The target is a DUF1330 domain-containing protein from Pseudomonadota, possibly a single domain of it.

Target sequence: MAVVAGEKTWTAPSGMQDFKEKLMSAYVIANYNITNPEAYKAYPRVVGPTIFNHGGEILVADYNSEQSEAGGADVTIVLRFPSKDKAKEWYNSDEYQEIVALRTENSEGFMNFVDEFKMPG

Its site spans helices, strands and loops, and the binder is a nanobody, numbered sequentially along its chain.

Starting nanobody: QVQLVESGGGLVQAGGSLRLSCAASGRLDSRYYLAWFRRAPGKEREFVAAIRASGRSSYYTDSVKGRFTISRDHAKNTVSLQMNSLRPEDTAVYYCAAIRIEWGPDDDYDSWGQGTRVTVSA

Here is the predicted structure of the unmutated complex.
């Protein structure tokens, strides 16, 4: 095991600055079931560049989500953006709107824009 | 790389039933959907029903809901379509498909069967 050269410096780390930068982050969370997989399949094949071009990243694309409670769906997507405004710019972009129907017309579920949690203290 | 072979088509009177079967060869991981499509004379191919390769979730086009049931048999690696209360408008060639969901550039590795004809007479 490599000792992390960074013996932990919990009290004065550059990690505090990284934590503050994360406070500017926002997410897109989608949870849905695919209703027509043949029509849907083009979406994940082309959507990546639309996300990346607007500063987003793909954190989760899980097509086998496990529901521990009722009401969830099989597909979970989590995207990260610098802000809700940036996420909405992506969603409303001509680039994304050209392909959005591949998902919305072939799935049932939701897509939400949410802020990153900020731990007090 | 998944090969699919349909069977069970035929001629049936309106109101009757048929069971279509599709045998898959090869591995079907959790990224696959197994589906039935149909093409009626002079029409475009249309979606009928789909089920997760795991067997957990299924969906049906409105015109067949309540009459058709898709099911998955893991032991035999098959997917079946039970078609009840058949109507003349269900007449079509029915195709089995294994559709893989992938992120990234379009590499079409979907598999399709050759089709099995269903004719529903008045």
């Amino acid at each position: 095991m490599a000792v992390v050269a960074g013996e932990k410096t919990w009290t004065a780390p550059s990690g505090m600055q990284d934590f503050k930068e994360k406070l500017m982050s926002a997410y897109v969370i989608a949870n849905y079931n695919i209703t027509n997989p043949e029509a849907y399949k083009a979406y994940p094949r082309v959507v990546g560049p639309t996300i990346f071009n607007h500063g987003g990243e793909i954190l989760v694309a899980d097509y086998n989500s496990e529901q521990s409670e009722a009401g969830g769906a099989d597909v979970t997507i989590v995207l990260r953006f610098p802000s809700k405004d940036k996420a909405k710019e992506w969603y409303n972009s001509d680039e994304y709107q050209e392909i959005v129907a591949l998902r919305t017309e072939n799935s049932e579920g939701f897509m939400n824009f949410v802020d990153e949690f900020k731990m007090p203290g | 790389q998944v090969q699919l072979v349909e069977s069970g088509g035929g001629l049936v009177q309106a109101g009757g039933s048929l069971r279509l079967s599709c045998a898959a060869s090869g591995r079907l991981d959790s990224r696959y959907y197994l589906a039935w499509f149909r093409r009626a004379p002079g029409k475009e191919r249309e979606f009928v029903a789909a089920i997760r390769a795991s067997g957990r979730s299924s969906y049906y086009t409105d015109s067949v809901k309540g009459r058709f049931t898709i099911s998955r048999d893991h032991a035999k690696n098959t997917v079946s379509l039970q078609m009840n209360s058949l109507r003349p408008e269900d007449t079509a060639v029915y195709y089995c498909a294994a559709i893989r969901i992938e992120w990234g550039p379009d590499d079409d590795y979907d598999s399709w069967g050759q089709g099995t004809r269903v004719t529903v007479s008045a």

The helical part of the target site includes Pro37, Glu38, Tyr40, Lys41, Pro44 and Val47. Strands contribute Ile34, Ile58, Ala61 and Ile77, and loops add Tyr63, Asn64, Ser65 and Asp74. All structures and outcomes here are model predictions, not experimental measurements. Each trial edits the best design so far, called the template, and is compared with it.

Trial 1 is S57D+G104T. In the binder, Ser57 of CDR2 hydrogen-bonds to target Asp74, and Gly104 of CDR3 bonds backbone to backbone with target Pro44. Grafting the pair onto the template greatly loosens its predicted grip, and no reliable pose emerges. Aspartate may repel Asp74, or threonine may distort the loop, but the trial cannot separate the two.

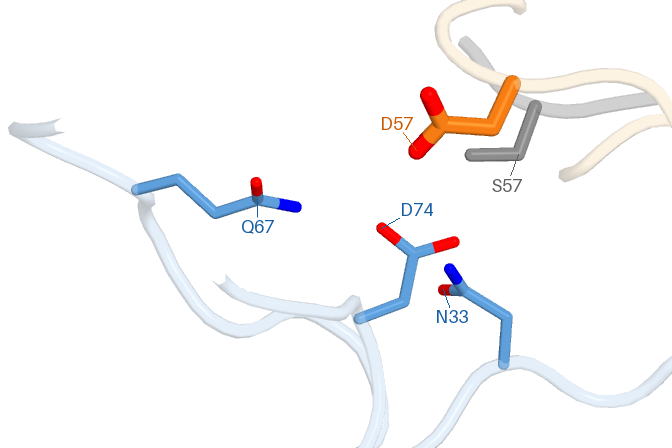
S57D with target Asn33, Gln67 and Asp74, showing the old side chain in gray, the new in orange and the target residues in blue. In every panel, a dashed line is a polar contact in that particular model; the text goes by what most predictions agree on, which may be fewer bonds.

Trial 2 is I99R, replacing a CDR3 isoleucine that rests against target Pro37, Glu38 and Lys41. The edit is predicted to disfavor complex formation. Arginine only grazes Lys41, the pose shifts, and binder Ala50 loses contact with Pro37. A long cation probably suits this spot poorly, beside a proline ring and a lysine.

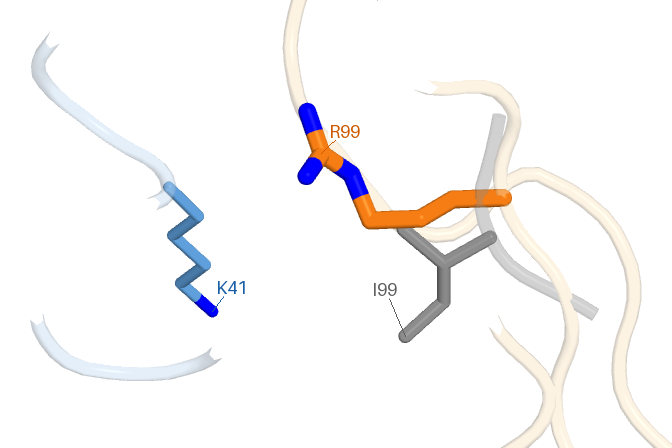
I99R with target Lys41, the old binder laid onto the new pose.

Trial 3 is E102K+D110E, both in CDR3. Binder Glu102 skims target Pro44 and Arg45, while binder Asp110 lies against target Lys41 in a salt bridge. With both edits, the nanobody is expected to bind about equally well, and the template stays. Glu110 keeps the bridge but sits near the like charge of target Glu38, and binder Asp108 loses its own bridge to Lys41. Retaining an acid at 110 may be why little changes.

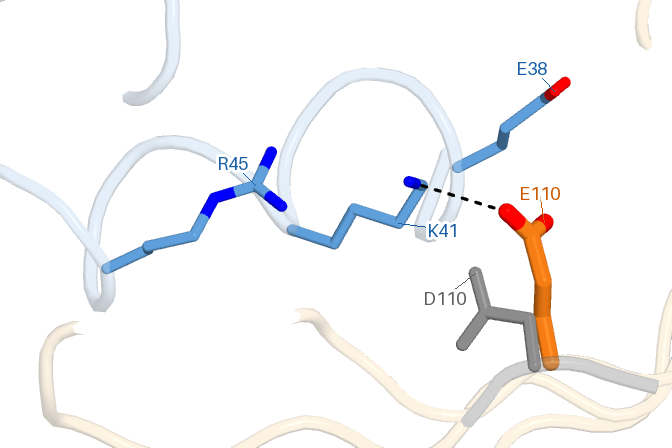
D110E with target Glu38, Lys41 and Arg45.

Trial 4, E102D, shortens that same glutamate at the edge of target Pro44 and Arg45. Per the model, it probably impairs recognition. Aspartate brushes those residues and target Lys8, and binder Asp108 again loses its bridge. That loss was tolerated in trial 3, so the contacts do not clearly explain the result.

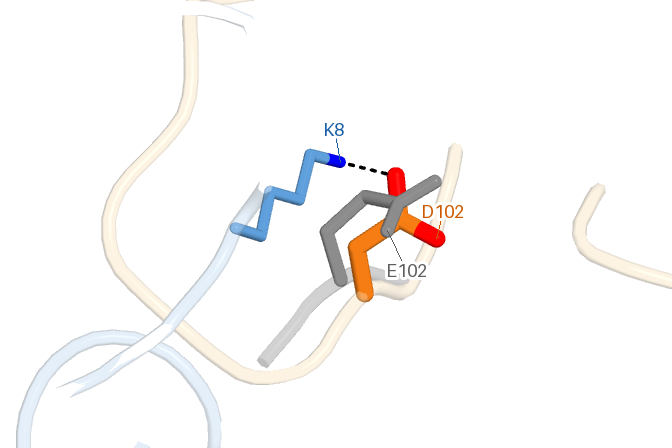
E102D with target Lys8.

Trial 5, S57N, returns to the serine that hydrogen-bonds to target Asp74. The modelled grip is essentially unchanged, and the edit is not kept. Asparagine bonds to both Asp74 and target Asn33, while binder Arg56 loses its bond to target Asn64. Gain and loss may cancel.

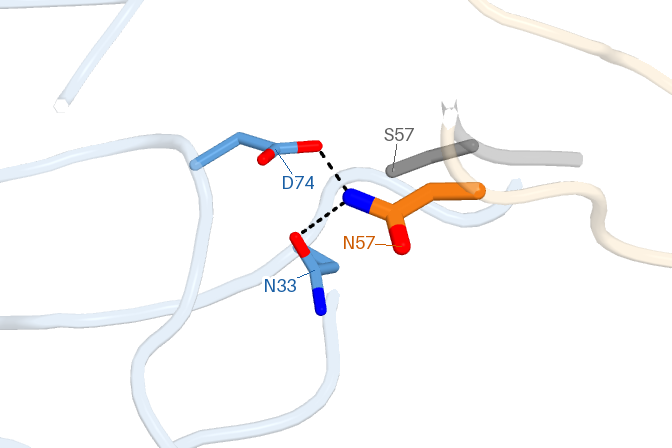
S57N with target Asn33 and Asp74.

Trial 6 is I101V, at a CDR3 isoleucine nestled among target Tyr40, Lys41 and Tyr63. The prediction is that it disfavors complex formation. The model cannot place the binder with confidence, so there are no new contacts to read. Valine, one carbon smaller, may underfill the space.

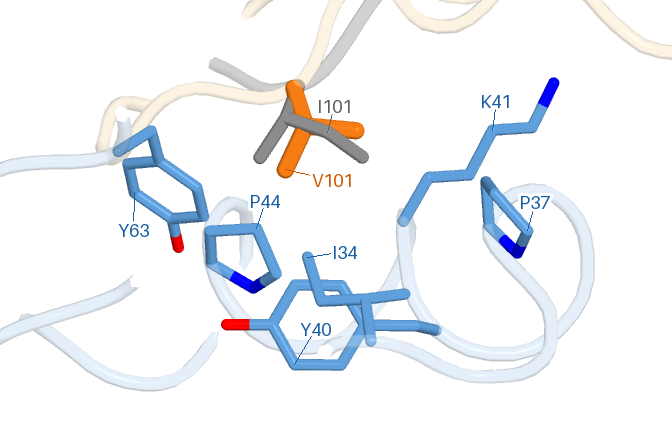
I101V with target Ile34, Pro37, Tyr40, Lys41, Pro44 and Tyr63.

Trial 7 is R31N+Y33H, in CDR1. Binder Arg31 leans on target Tyr63, and binder Tyr33 on target Ile34 and Pro37. Grafting these edits onto the template greatly improves its predicted grip, and both are carried forward. Asn31 hydrogen-bonds to target Asn64, His33 keeps the tyrosine's partners, and binder Phe47 now reaches Pro37, although binder Ser30 and Arg56 lose contacts with Asn64. Smaller side chains may let the loop seat better, but neither edit can be credited alone.

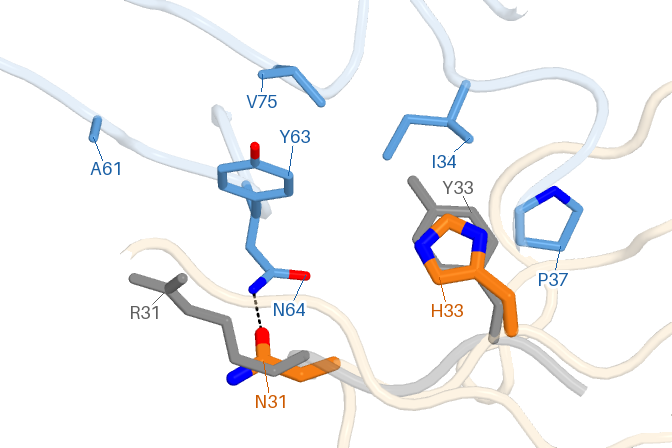
R31N+Y33H with target Ile34, Pro37, Ala61, Tyr63, Asn64 and Val75.

Trial 8 is S30W, at a CDR1 serine that now only skims target Asn64. The edit is predicted to disfavor complex formation strongly. Tryptophan lies against Asn64, but binder Asn31 loses its hydrogen bond there and binder His33 leaves target Ile34. Despite new bonds elsewhere, the bulky ring seems to unsettle its CDR1 neighbors.

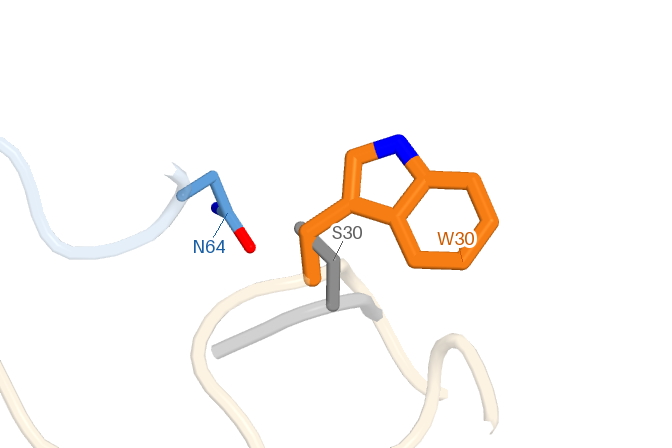
S30W with target Asn64.

Trial 9 is R100Y, at a CDR3 arginine in marginal contact with target Arg45. If it is made, the nanobody is expected to bind better, so it joins the template. The backbone of Tyr100 hydrogen-bonds to target Lys41, and binder Tyr59 engages target Asn33, while binder Ile99 slips off Lys41. Since Tyr100 bonds through its backbone, the benefit may come from loop shape, or from removing a positive charge near a basic patch.

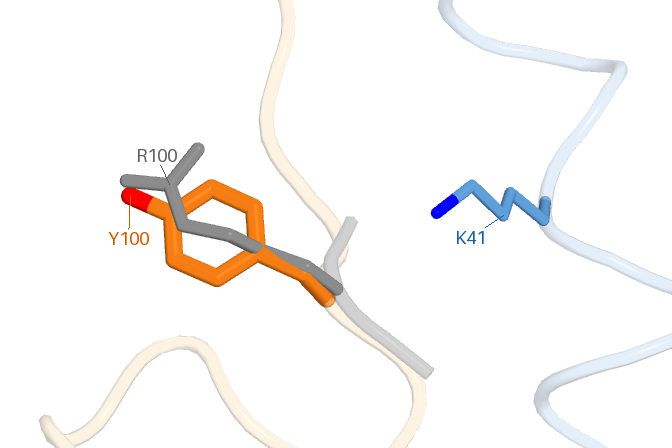
R100Y with target Lys41.

Trial 10 is I101L. This isoleucine now touches target Ile34, Pro37, Tyr40, Lys41 and Tyr63. Per the model, the edit severely impairs recognition. Leucine keeps all those partners, and binder Trp103 even gains contacts, though binder Tyr59 leaves target Glu108. The contacts hardly explain so large a drop; isoleucine's particular shape may matter.

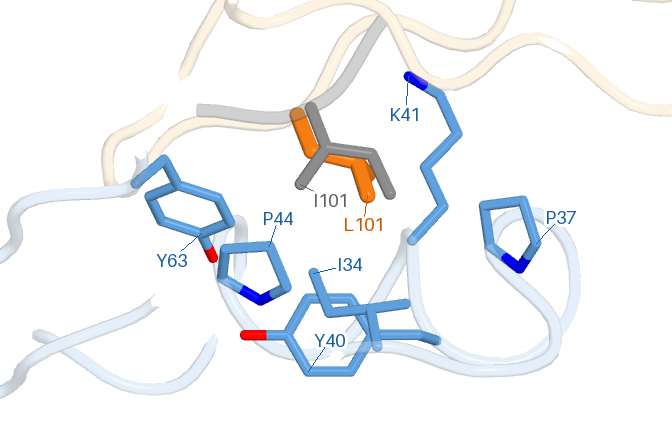
I101L with target Ile34, Pro37, Tyr40, Lys41, Pro44 and Tyr63.

Trial 11, S57G, removes the serine side chain that bonds to target Asp74. It leaves the predicted grip about the same, and the template stands. Glycine makes no lasting contact with the target. The hydrogen bond therefore looks dispensable, perhaps because binder Arg52 and Arg56 already engage Asp74.

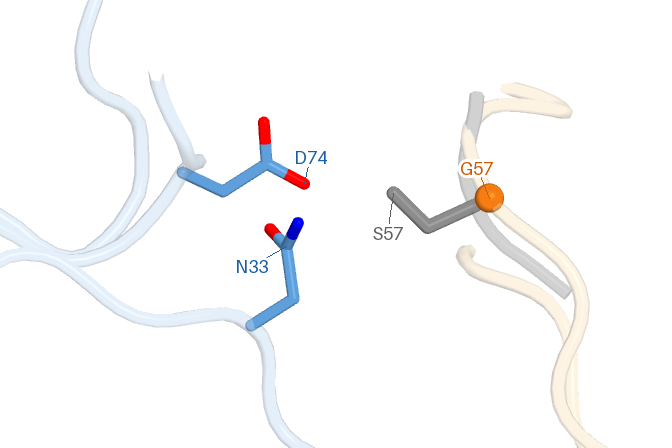
S57G with target Asn33 and Asp74.

Trial 12 is D110V, at the aspartate paired with target Lys41. In the model it strongly disfavors complex formation, and no dependable pose is found. Valine cannot form a salt bridge, whereas the glutamate tolerated in trial 3 can, which suggests that the negative charge matters.

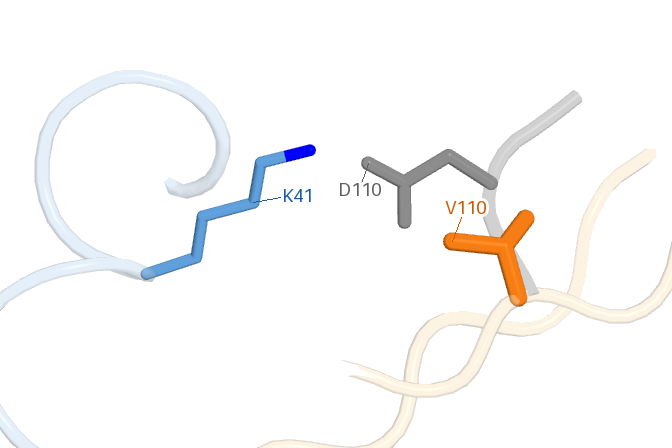
D110V with target Lys41.

Trial 13 is R56T. This CDR2 arginine bonds to the backbone of target Ser65 and forms a salt bridge with target Asp74. With the edit, the nanobody is expected to bind far worse. Threonine hydrogen-bonds to Asp74, but a short neutral side chain apparently cannot replace arginine's charge and reach.

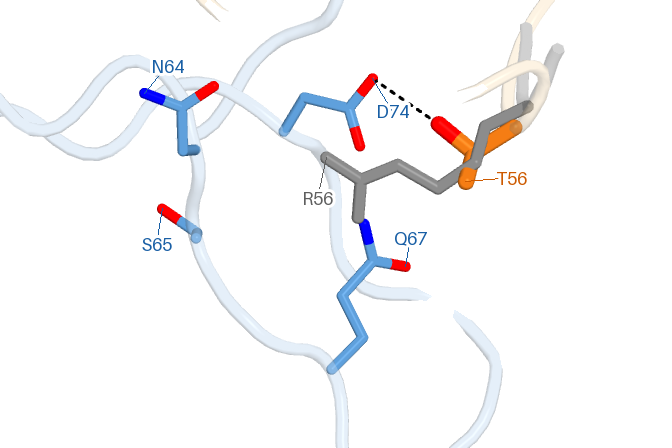
R56T with target Asn64, Ser65, Gln67 and Asp74.

Trial 14 is S58P, at a CDR2 serine with no persistent target contact. Per the model, it probably enhances recognition, and it enters the template. Proline makes no stable contact either, and binder Tyr59 lets go of target Asn33, so contacts do not explain the gain. Proline may restrict the backbone to a useful conformation.

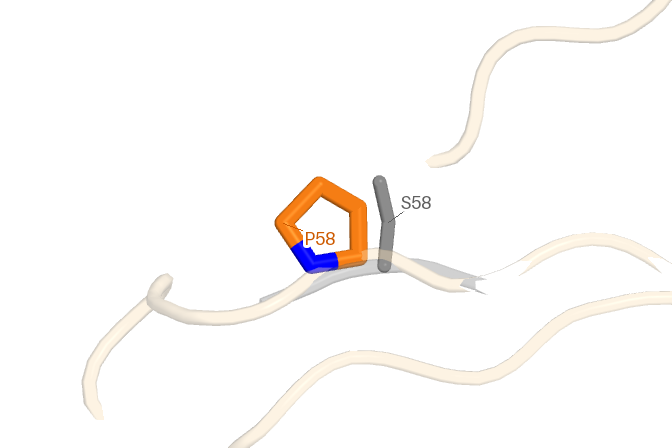
S58P, with no target residue near enough to draw.

Trial 15 applies I101L to the updated template, where isoleucine still meets target Ile34, Pro37, Tyr40, Lys41 and Tyr63. Grafting it on loosens the predicted grip. Once more leucine keeps the same partners and binder Trp103 gains some, leaving the loss unexplained by contacts. Together with the valine result, this suggests that both size and branching count here.

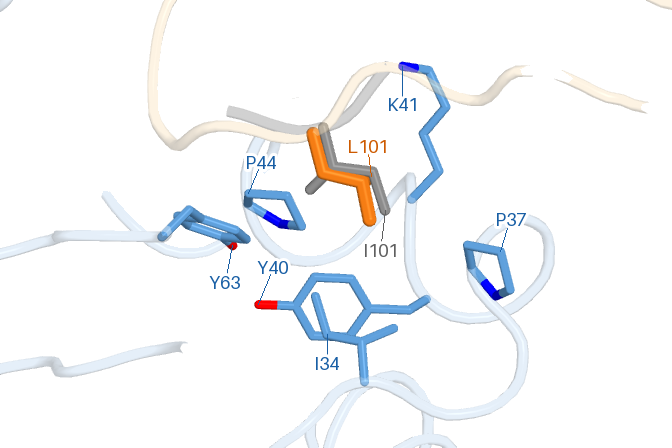
I101L with target Ile34, Pro37, Tyr40, Lys41, Pro44 and Tyr63.

Trial 16 is W103V+D110F. Binder Trp103 lies among target Pro44, Val47, Ile58, Ala61, Tyr63 and Ile77, and binder Asp110 pairs with target Lys41. The combination is predicted to disfavor complex formation heavily, and the binder's placement becomes uncertain. Valine probably leaves a hydrophobic pocket underfilled, while phenylalanine removes the acid. Losing that acid was already very costly in trial 12, so the share due to W103V is unknown.

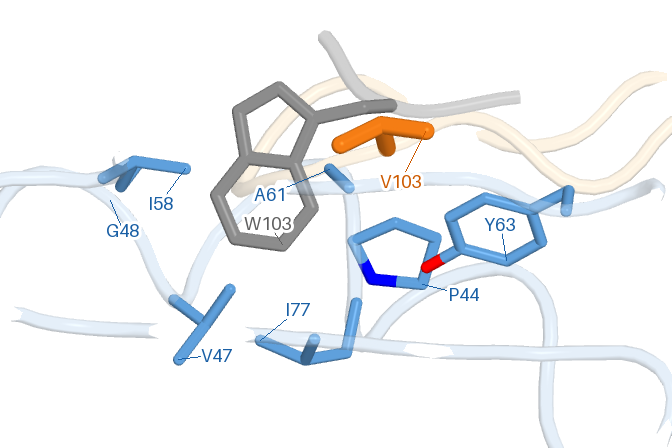
W103V laid onto the earlier design's pose, with target Pro44, Val47, Gly48, Ile58, Ala61, Tyr63 and Ile77.

Trial 17 is R52G. This CDR2 arginine hydrogen-bonds to the target's Tyr63 backbone and Asn64, and forms a salt bridge with its Asp74. If the edit is made, the nanobody is expected to bind worse. Glycine scarcely reaches Asp74. Binder Ser54 picks up a bond there, but binder Ser30, Asn31 and Tyr100 lose their hydrogen bonds to the target, so the arginine may also help seat the other loops.

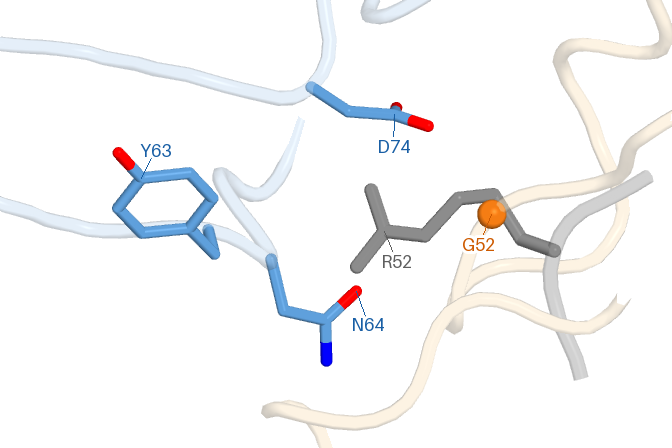
R52G with target Tyr63, Asn64 and Asp74.

The best design is the template from trial 14, carrying R31N+Y33H+S58P+R100Y. It is predicted to bind far better than the start, with a confidently modelled interface.

Final nanobody: QVQLVESGGGLVQAGGSLRLSCAASGRLDSNYHLAWFRRAPGKEREFVAAIRASGRSPYYTDSVKGRFTISRDHAKNTVSLQMNSLRPEDTAVYYCAAIYIEWGPDDDYDSWGQGTRVTVSA

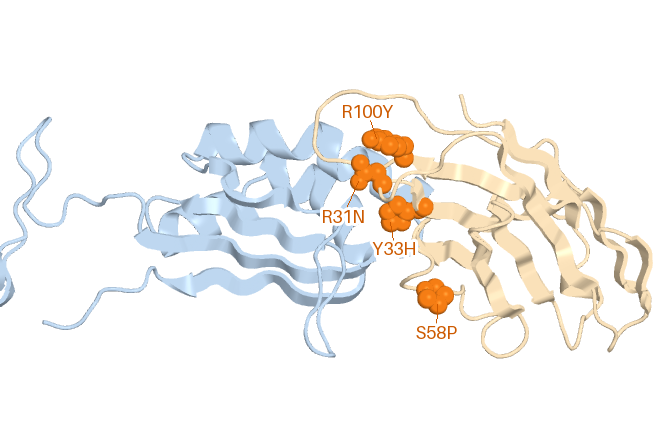
The final complex, with the target pale blue, the binder pale orange and side chains that differ from the start as orange spheres.

The predictions favor a binder with a closely fitted hydrophobic CDR3. Binder Ile99 rests by target Pro37, and binder Ile101, preferred over both valine and leucine, sits against target Tyr40 and Tyr63. Binder Trp103 occupies the neighboring pocket, although it is never tested alone. Around this core, charges should be complementary: an acid at binder position 110 for target Lys41, and arginines at binder positions 52 and 56 for target Asp74 and the nearby loop backbone.

Elsewhere on the binder, the predictions favor a compact, polar CDR1, with Ser30 and Asn31 facing target Asn64 and His33 against target Ile34 and Pro37. Binder Pro58 and Tyr100 appear to help indirectly, while position 57 accepts serine, asparagine or glycine. What to avoid on the binder is bulk at 30, arginine at 99, a reshaped side chain at 101, aspartate at 102, and loss of charge at 52, 56 or 110.